The target was a bacterial DUF4242 domain-containing protein.

Target sequence: MPKFLIEREIPGAGNLSTQELQAISQKSCSVLQSMGPQIQWVQSYVTGDKIYCVYIAPNEETIREHASQGGFPANRVSEIKSMIDPTTAE

Starting nanobody sequence: QVQLVESGGGLVQPGGSLRLSCVASGFTSDDIATNWFRQAPGKEREFVAGVLIFLDVTYYADSVKGRFTVSRDDAKNTVYLQMNSLKPEDTGVYYCKRLSVGRTGSLWGQGTQVTVSS

Predicted structure:
């Protein structure tokens, strides 16, 4: 199943409190439950003005449907073709 | 055809209050967020406050937390910024920006001047 990297432009995202991030996460999980097992949230990284999300889904359309139902931006959606880390150098 | 118009700026003494409005006209069904920015002369626009529409979550820059409040009137397609305990550092042109699902650029208003001085 493909993985996708989603860039979400949210000005001031780094100012979201723990409670606000919890609310965002709960909304995402609620949408995922309604969409079924074909889409899975792996992890997200919150920076100053962007959130970078990693999802498993069959296609970009499913990723954008989740964003639409949750009210999340999906400014760029890229299929992750491979992942590397220091062990790749070995 | 969608337009954003900010209003409610003006001259106010330190410690005073103002309420800014951001009125959207036209179709807005794919809105994700409305954000407030401000720009002092010679500086870049900086984030002030925002609301995530579906979650009704408001969030703020540290410099305004506790003094500024974002609210909405969806029937009027309006987002408000209530600014209390204003300081000279809050002086600038205030802009609202709408974020949407689409790929086309974000929509900005023309701005409203806020001046806080003795």
């Amino acid at each position: 199943m493909p993985k996708f990297l989603i860039e979400r432009e949210i000005p001031g995202a780094g100012n979201l409190s723990t409670q606000e991030l919890q609310a965002i996460s709960q909304k995402s999980c609620s949408v995922l439950q309604s969409m079924g097992p074909q889409i899975q949230w792996v992890q997200s990284y919150v920076t100053g003005d962007k959130i970078y999300c990693v999802y498993i889904a069959p296609n970009e359309e499913t990723i954008r449907e989740h964003a639409s139902q949750g009210g999340f931006p999906a400014n760029r959606v890229s299929e992750i073709k491979s992942m590397i880390d220091p062990t790749t150098a070995e | 055809q969608v337009q954003l118009v900010e209003s409610g700026g003006g001259l106010v003494q330190p410690g005073g209050s103002l309420r800014l409005s951001c009125v959207a006209s036209g179709f807005t069904s794919d809105d994700i967020a409305t954000n407030w920015f401000r720009q002092a002369p010679g500086k870049e626009r900086e984030f002030v406050a925002g609301v995530l529409i579906f979650l009704d979550v408001t969030y703020y820059a540290d410099s305004v937390k506790g003094r500024f409040t974002v609210s909405r009137d969806d029937a009027k397609n309006t987002v408000y910024l209530q600014m209390n305990s204003l300081k000279p550092e809050d002086t600038g042109v205030y802009y609202c920006k709408r974020l949407s699902v689409g790929r086309t650029g974000s929509l900005w208003g023309q701005g409203t001047q806020v001046t806080v001085s003795s």

All structures and outcomes here were predicted by a model rather than measured, and real binding may differ.

The first step put alanine in place of Ile32 in the binder's CDR1 and proline in place of Arg103 in CDR3. The variant far outperformed the starting design in silico and became the parent, the design on which further mutations were made. Ile32 had rested against target Gly71, Phe72 and Pro73, whereas alanine kept only Pro73. Arg103 had had no stable partner, and proline grazed target Arg64, Ala74 and Asn75. Binder Val101 also settled onto target Gly71 and Phe72. A smaller residue at 32 may have made room, or proline may have shaped the loop, but neither mutation was tested alone.

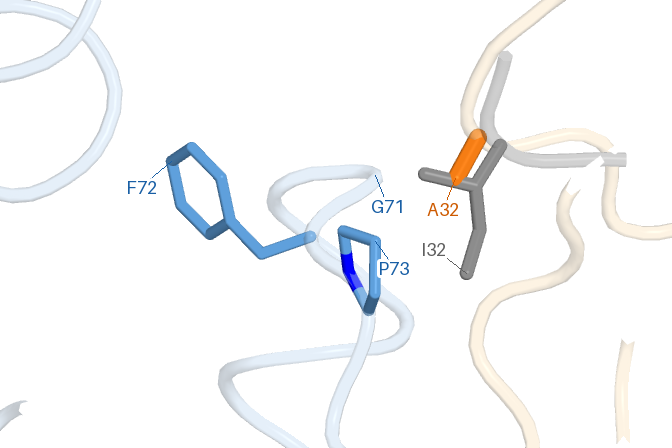
Alanine in place of binder Ile32 near target Gly71, Phe72 and Pro73, with the old side chain gray, the new one orange and target residues blue. Each close-up shows one of several predicted models, with close polar atoms joined by dashes; the text goes by what most predictions agree on, which may be fewer bonds.

Serine in place of Val101, in the binder's CDR3, scored far below the parent. Valine had lain against target Ser68, Gly71 and Phe72, with a hydrogen bond from its backbone to that of target Ala74. With serine, the model could not place the binder reliably. The patch probably needed nonpolar bulk that a small hydroxyl side chain could not supply.

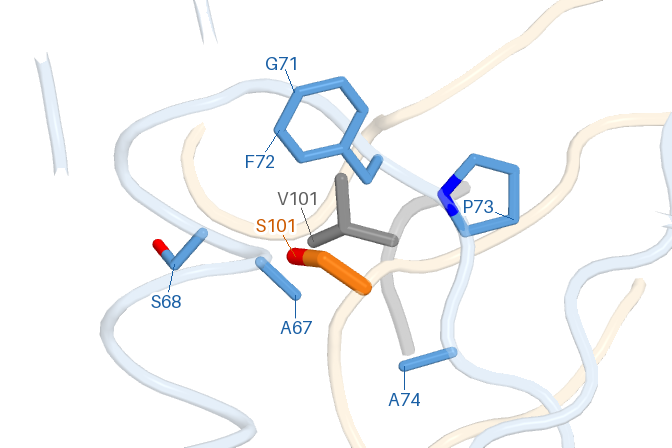
Serine in place of binder Val101, beside target Ser68, Gly71, Phe72 and Ala74.

The next step combined tyrosine in place of Leu99 with isoleucine in place of Pro103, and it underperformed badly in silico. Both CDR3 residues had made only glancing contact, leucine with target Glu9, Ile10 and Pro11, and proline with target Arg64, Ala74 and Asn75. No dependable complex emerged. Crowding by the ring or loss of proline's rigidity could have been responsible.

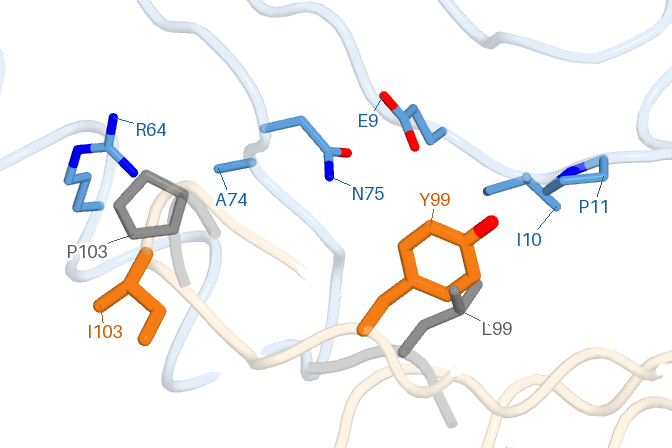
Tyrosine in place of binder Leu99 and isoleucine in place of Pro103, with target Glu9, Pro11, Arg64 and Asn75.

In the binder's CDR2, aspartate in place of Leu55 together with lysine in place of Tyr59 was expected to hurt greatly. Leu55 had leaned on target Ile24 and Lys27, while Tyr59 had covered target Gly12 and Leu16 and hydrogen-bonded to the backbone of Pro11. The variant's placement was uncertain. Burying a charge costs favorable interactions with water, which these largely nonpolar contacts were unlikely to repay.

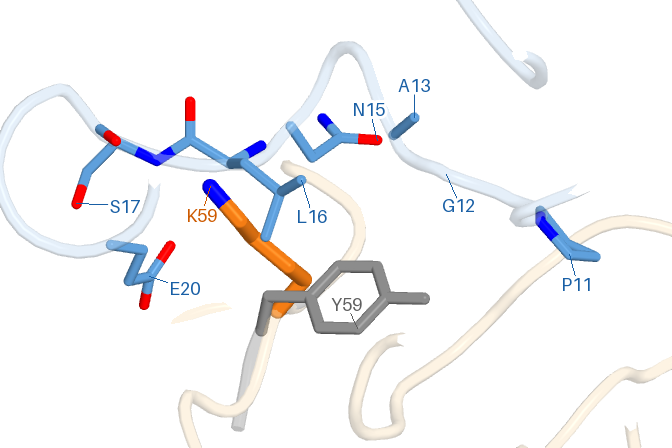
Lysine in place of binder Tyr59, laid onto the parent's pose near target Pro11, Gly12 and Leu16.

With arginine in place of Leu99 and lysine in place of Pro103, the binder scored far below the parent. Light contacts around target Glu9 and Arg64 gave way to a poorly defined complex. Arginine might in principle have paired with Glu9, but lysine would have brought a like charge toward Arg64 and loosened the loop. Their effects could not be separated.

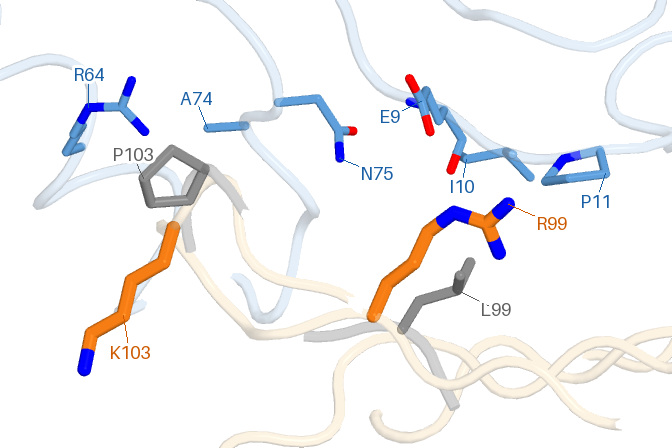
Arginine in place of binder Leu99 and lysine in place of Pro103, near target Glu9, Pro11 and Arg64.

Aspartate in place of binder Val101 underperformed by a wide margin in silico. Valine's fit against target Ser68, Gly71 and Phe72 was not replaced by any convincing arrangement. As with serine, a polar group seemed a poor substitute for valine's methyl groups, and a carboxylate would have been especially costly to bury.

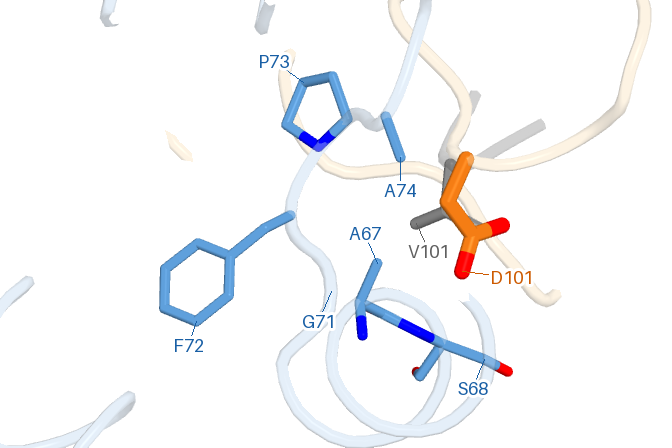
Aspartate in place of binder Val101, alongside target Ser68, Gly71 and Phe72.

Lysine in place of Ala32 came with isoleucine in place of Leu52, and the pair was expected to hurt severely. In the parent, Ala32 had touched target Pro73, and Leu52 in CDR2 had met target Ile24. The mutated binder found no trustworthy position. A long, charged lysine may not have fitted beside Pro73, and isoleucine, which branches closer to the backbone than leucine, may have reached Ile24 less well.

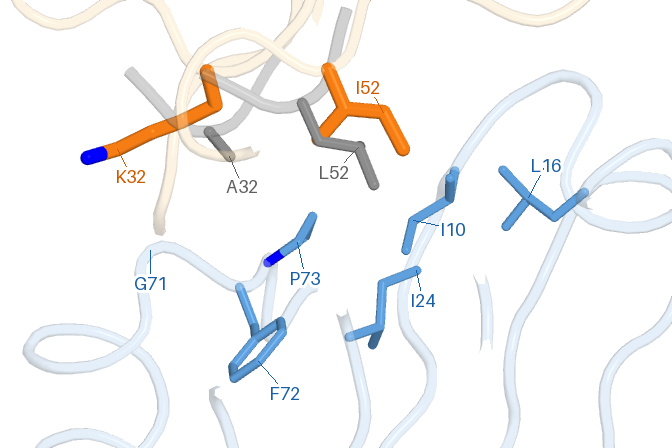
Lysine in place of binder Ala32 and isoleucine in place of Leu52, with target Ile10, Leu16, Ile24 and Pro73.

A CDR2 variant carrying glutamine in place of Thr58 and arginine in place of Tyr59 scored far below the parent. Threonine had only brushed target Glu20, whereas tyrosine had provided a hydrogen bond to the target's Pro11 backbone and a ring against Gly12 and Leu16. The model gave no firm binding mode. Losing tyrosine was the likelier cause, although glutamine could have contributed.

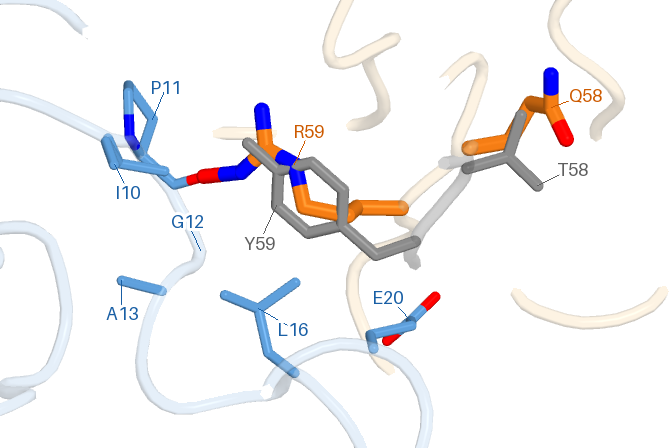
Glutamine in place of binder Thr58 and arginine in place of Tyr59, near target Pro11, Gly12, Leu16 and Glu20.

Glutamate in place of Val57, paired with aspartate in place of Ser100, underperformed heavily in silico. Binder Val57 had sat against target Glu20, and binder Ser100 had skimmed target Pro73. The new contacts could not be read with confidence. Repulsion between the introduced glutamate and Glu20 was a plausible explanation, with the aspartate's share unknown.

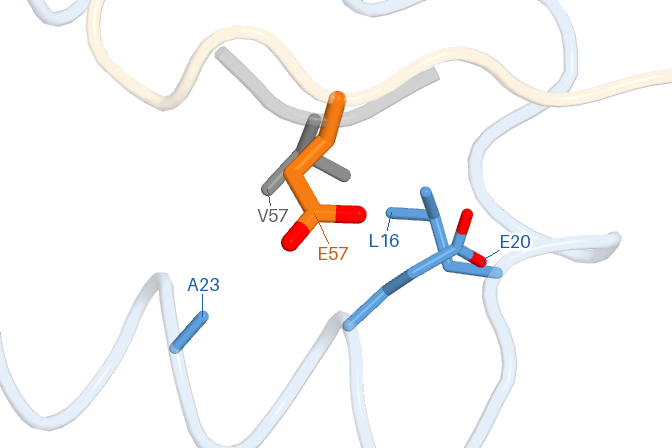
Glutamate in place of binder Val57, beside target Leu16, Glu20 and Ala23.

On its own, glycine in place of binder Leu99 was expected to hurt considerably. Leucine's light contact with target Glu9, Ile10 and Pro11 disappeared, and glycine made no lasting contact of its own. The penalty was larger than so faint an interaction suggested, perhaps because glycine also made CDR3 more flexible close to Val101.

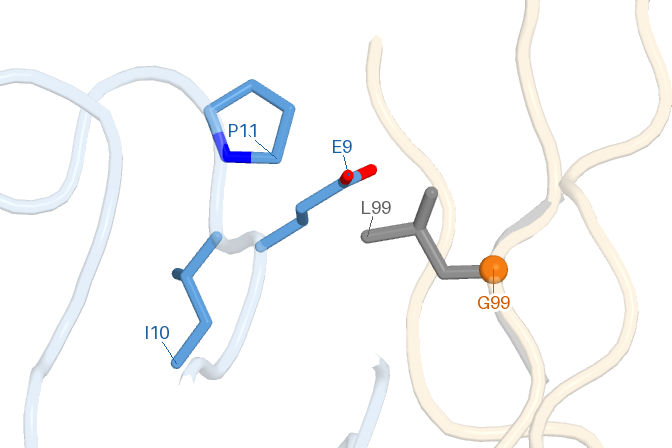
Glycine in place of binder Leu99, next to target Glu9, Ile10 and Pro11.

Another step restored isoleucine in place of Ala32 and put valine in place of Leu52, scoring far below the parent. The old side chains had engaged target Pro73 and Ile24 respectively, and the variant could not be docked with any certainty. Renewed bulk at binder position 32, shorter reach at 52, or both could have accounted for this.

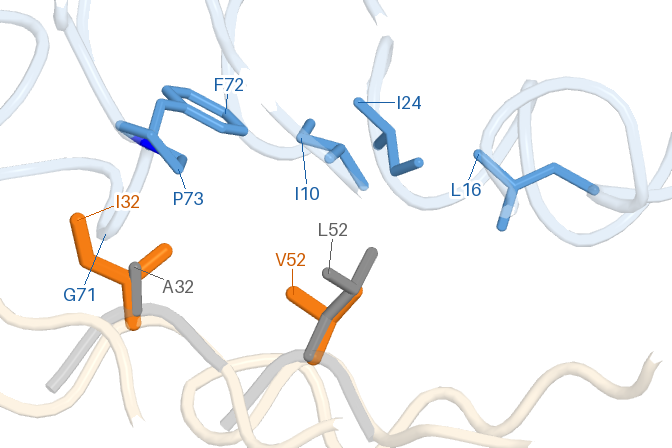
Isoleucine in place of binder Ala32 and valine in place of Leu52, overlaid on the parent's pose near target Ile24, Phe72 and Pro73.

With tyrosine in place of Val101, the binder greatly underperformed the parent in silico. Where valine had nestled against target Ser68, Gly71 and Phe72, the larger ring yielded no credible complex. Taken with serine and aspartate, this suggested that the site was selective for size as well as nonpolar character.

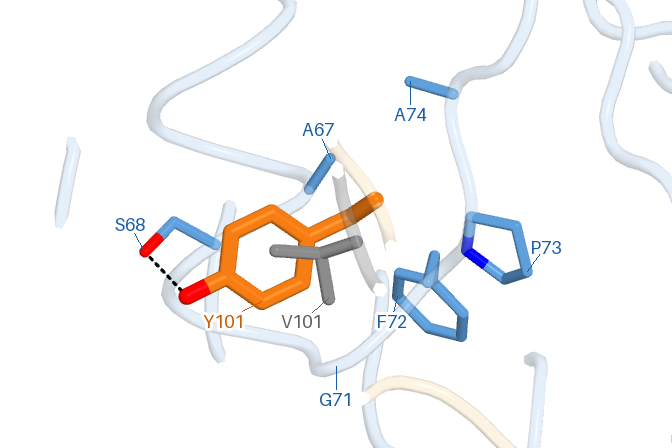
Tyrosine in place of binder Val101, near target Ala67, Ser68, Gly71 and Phe72.

Tyrosine in place of Phe54 and phenylalanine in place of Leu99 were together expected to hurt a great deal. Phe54, in CDR2, had lain across target Lys27, Gln69, Gly70 and Gly71, where the glycines left backbone accessible to a flat ring. Binder Leu99 had bordered target Glu9 to Pro11. The resulting pose was unreliable, possibly because the added hydroxyl lacked a partner or because an aromatic ring fitted poorly at 99.

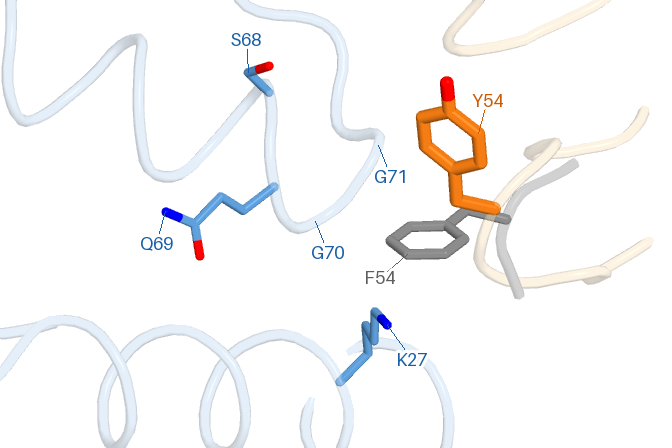
Tyrosine in place of binder Phe54, with target Lys27, Gln69, Gly70 and Gly71.

Arginine in place of Asn35, in CDR1, left the binder scoring far below the parent. Asparagine had fitted against target Pro11, and with arginine the prediction settled on no clear orientation. Binder Phe37 and Phe47 also lined that proline, so there was probably little room for a long, charged side chain.

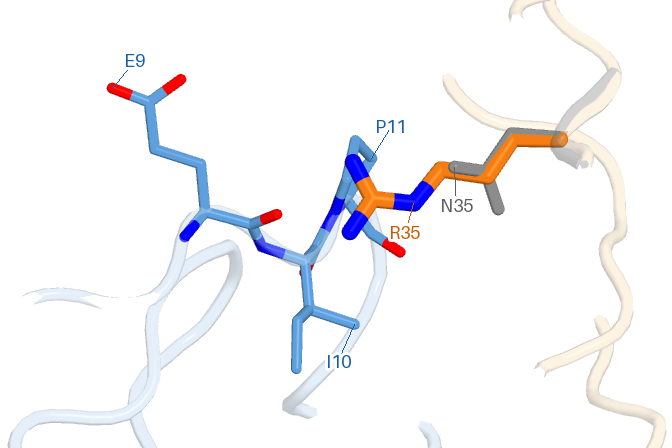
Arginine in place of binder Asn35, superimposed on the parent's pose beside target Glu9, Ile10 and Pro11.

Isoleucine in place of Thr58 was then combined with serine in place of Val101, and the variant underperformed in silico. Like threonine, isoleucine only grazed target Glu20. Serine made faint contacts with target Ala67, Ser68 and Phe72 to Ala74, without valine's close packing or the backbone hydrogen bond. The drop was smaller than with serine alone, a difference the contacts at binder position 58 did not explain.

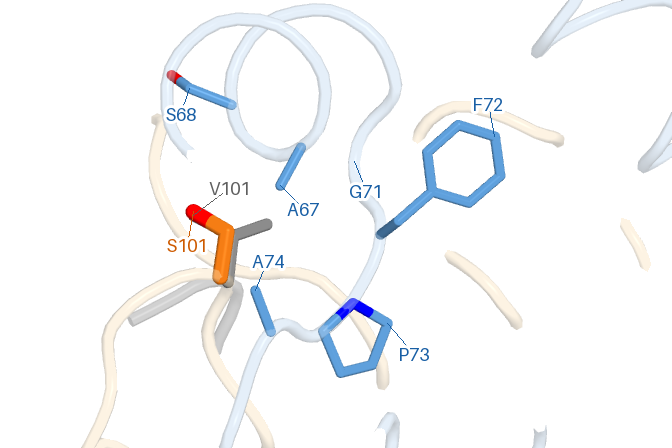
Serine in place of binder Val101, among target Ala67, Ser68, Phe72, Pro73 and Ala74.

Leucine in place of Ala33, in CDR1, scored above the parent and was carried forward. Alanine had made no persistent contact, while leucine reached target Ile10 and Pro73, bridging nonpolar residues from two separate loops. Binder Phe54 lost its contact with target Lys27, but the newly covered hydrophobic surface apparently outweighed that.

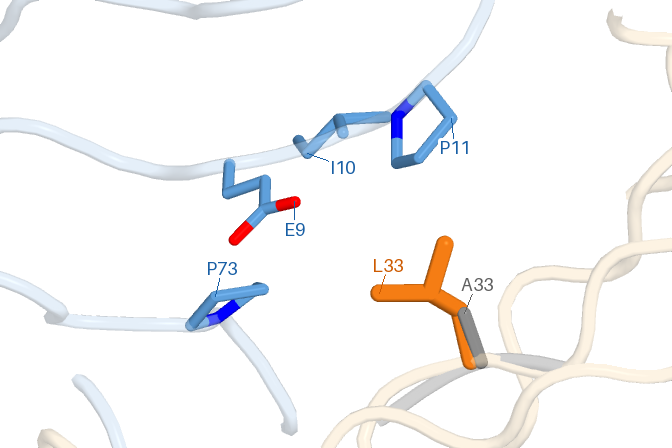
Leucine in place of binder Ala33, near target Ile10, Pro11 and Pro73.

On this new parent, proline in place of Tyr59 with threonine in place of Val101 was expected to hurt substantially. Proline lay against target Pro11, Gly12 and Leu16 but lacked tyrosine's hydrogen bond. Threonine kept valine's packing partners and added target Ala67, though the backbone bond to Ala74 vanished. Elsewhere, binder Val57 reached target Ile24, binder Thr58 and Tyr60 gained backbone hydrogen bonds to target Glu20 and Asn15 respectively, and binder Phe54 left target Gly70. The added contacts did not compensate, perhaps because the tyrosine or a fully nonpolar residue at 101 mattered more.

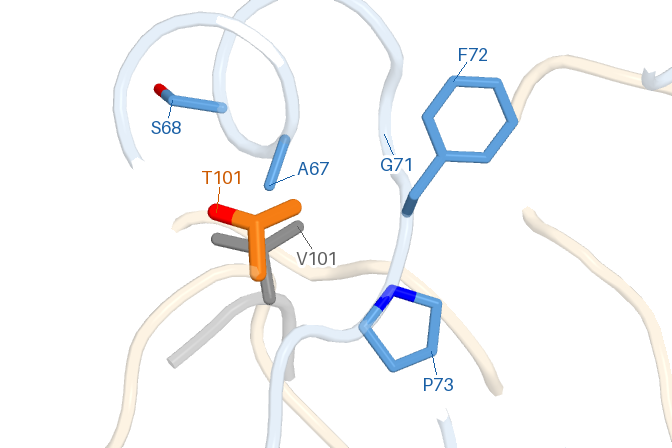
Threonine in place of binder Val101, beside target Ala67, Ser68, Gly71 and Phe72.

A binder with asparagine in place of Asp31 and phenylalanine in place of Leu52 outperformed the parent in silico, and both mutations were kept. Neither residue at 31 engaged the target steadily. At 52, leucine had reached only target Ile24, whereas phenylalanine spanned Ile10, Leu16 and Ile24. Binder Tyr59 gained packing against target Pro11, while binder Val101 lost its backbone bond to target Ala74, which was thus apparently dispensable. Better filling of the hydrophobic patch was the likeliest explanation, though removing the charge at 31 may also have helped.

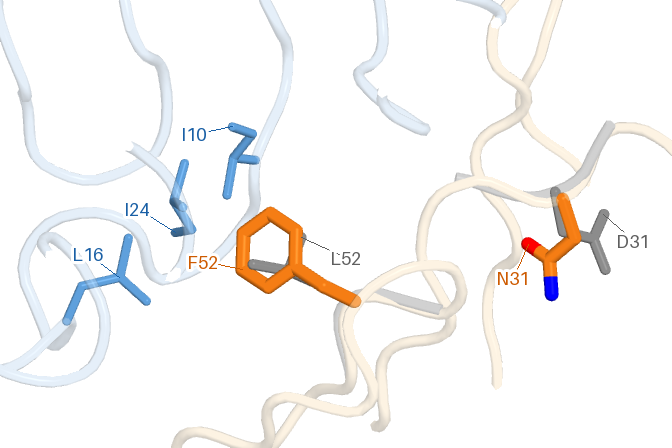
Phenylalanine in place of binder Leu52 and asparagine in place of Asp31, with target Ile10, Leu16 and Ile24.

Valine in place of binder Phe52 scored far below that parent. The ring's contacts with target Ile10, Leu16 and Ile24 were gone, valine formed no stable ones, and binder Phe54 slipped away from target Gln69. Because Asn31 remained, this step isolated the importance of position 52, where valine was presumably too short to reach the patch.

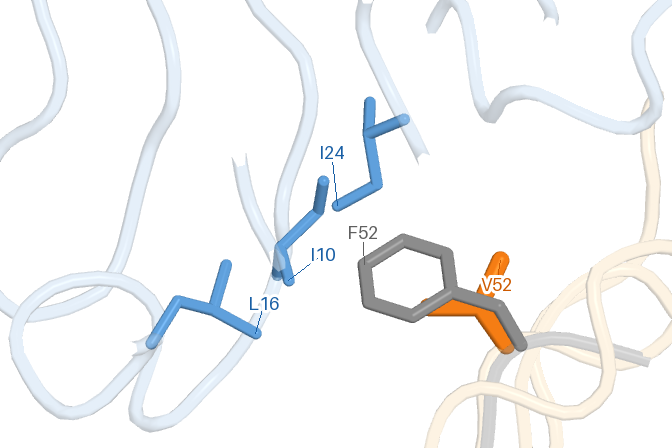
Valine in place of binder Phe52, near target Ile10, Leu16 and Ile24.

The best design overall carried asparagine in place of Asp31, alanine in place of Ile32, leucine in place of Ala33, phenylalanine in place of Leu52 and proline in place of Arg103. It far outperformed the starting nanobody in silico, and its interface was predicted with confidence.

Final sequence: QVQLVESGGGLVQPGGSLRLSCVASGFTSDNALTNWFRQAPGKEREFVAGVFIFLDVTYYADSVKGRFTVSRDDAKNTVYLQMNSLKPEDTGVYYCKRLSVGPTGSLWGQGTQVTVSS

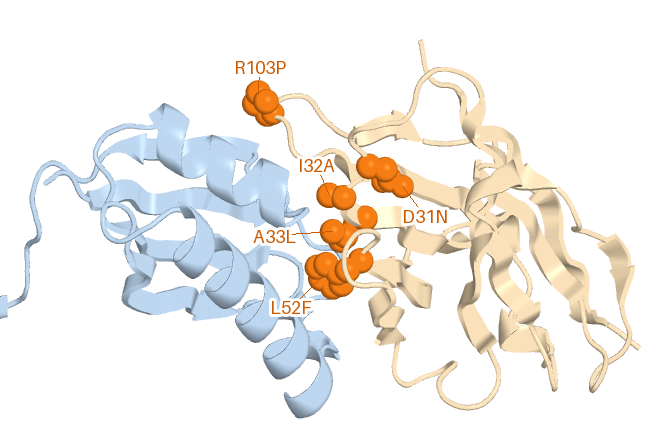
The whole final complex, with the target pale blue, the binder pale orange and the side chains that differ from the start as orange spheres.

The predictions favored a mostly nonpolar binding surface with closely matched side-chain sizes. Target Ile10, Leu16 and Ile24 were best served by a large hydrophobic residue, phenylalanine, at binder position 52, with leucine at 33 linking target Ile10 to Pro73. Along the target's Ser68 to Pro73 stretch, the preferred binder had compact, nonpolar valine at 101, a flat ring at 54 and small alanine at 32. Target Pro11 was enclosed by binder Asn35, Phe37, Phe47, Leu99 and Tyr59, the tyrosine supplying both a ring and a hydrogen bond to the target backbone. Binder Leu55 covered target Ile24 and Lys27, binder Val57 met target Glu20, and binder Pro103 rested on target Arg64. Binder Lys97 formed a salt bridge with target Glu9, although this lysine, like the two framework phenylalanines, was never varied.

The clearest things to avoid, judged from single mutations in the binder, were polar or bulky residues at 101, valine at 52, glycine at 99 and arginine at 35. Paired mutations argued less directly against replacing Tyr59 or Pro103, enlarging Ala32, placing aromatic rings at 99, or adding charges along the contact surface. The model favored extending hydrophobic side chains toward uncovered nonpolar target surface while preserving the surrounding fit, including residues such as Leu99 whose contacts at first looked slight.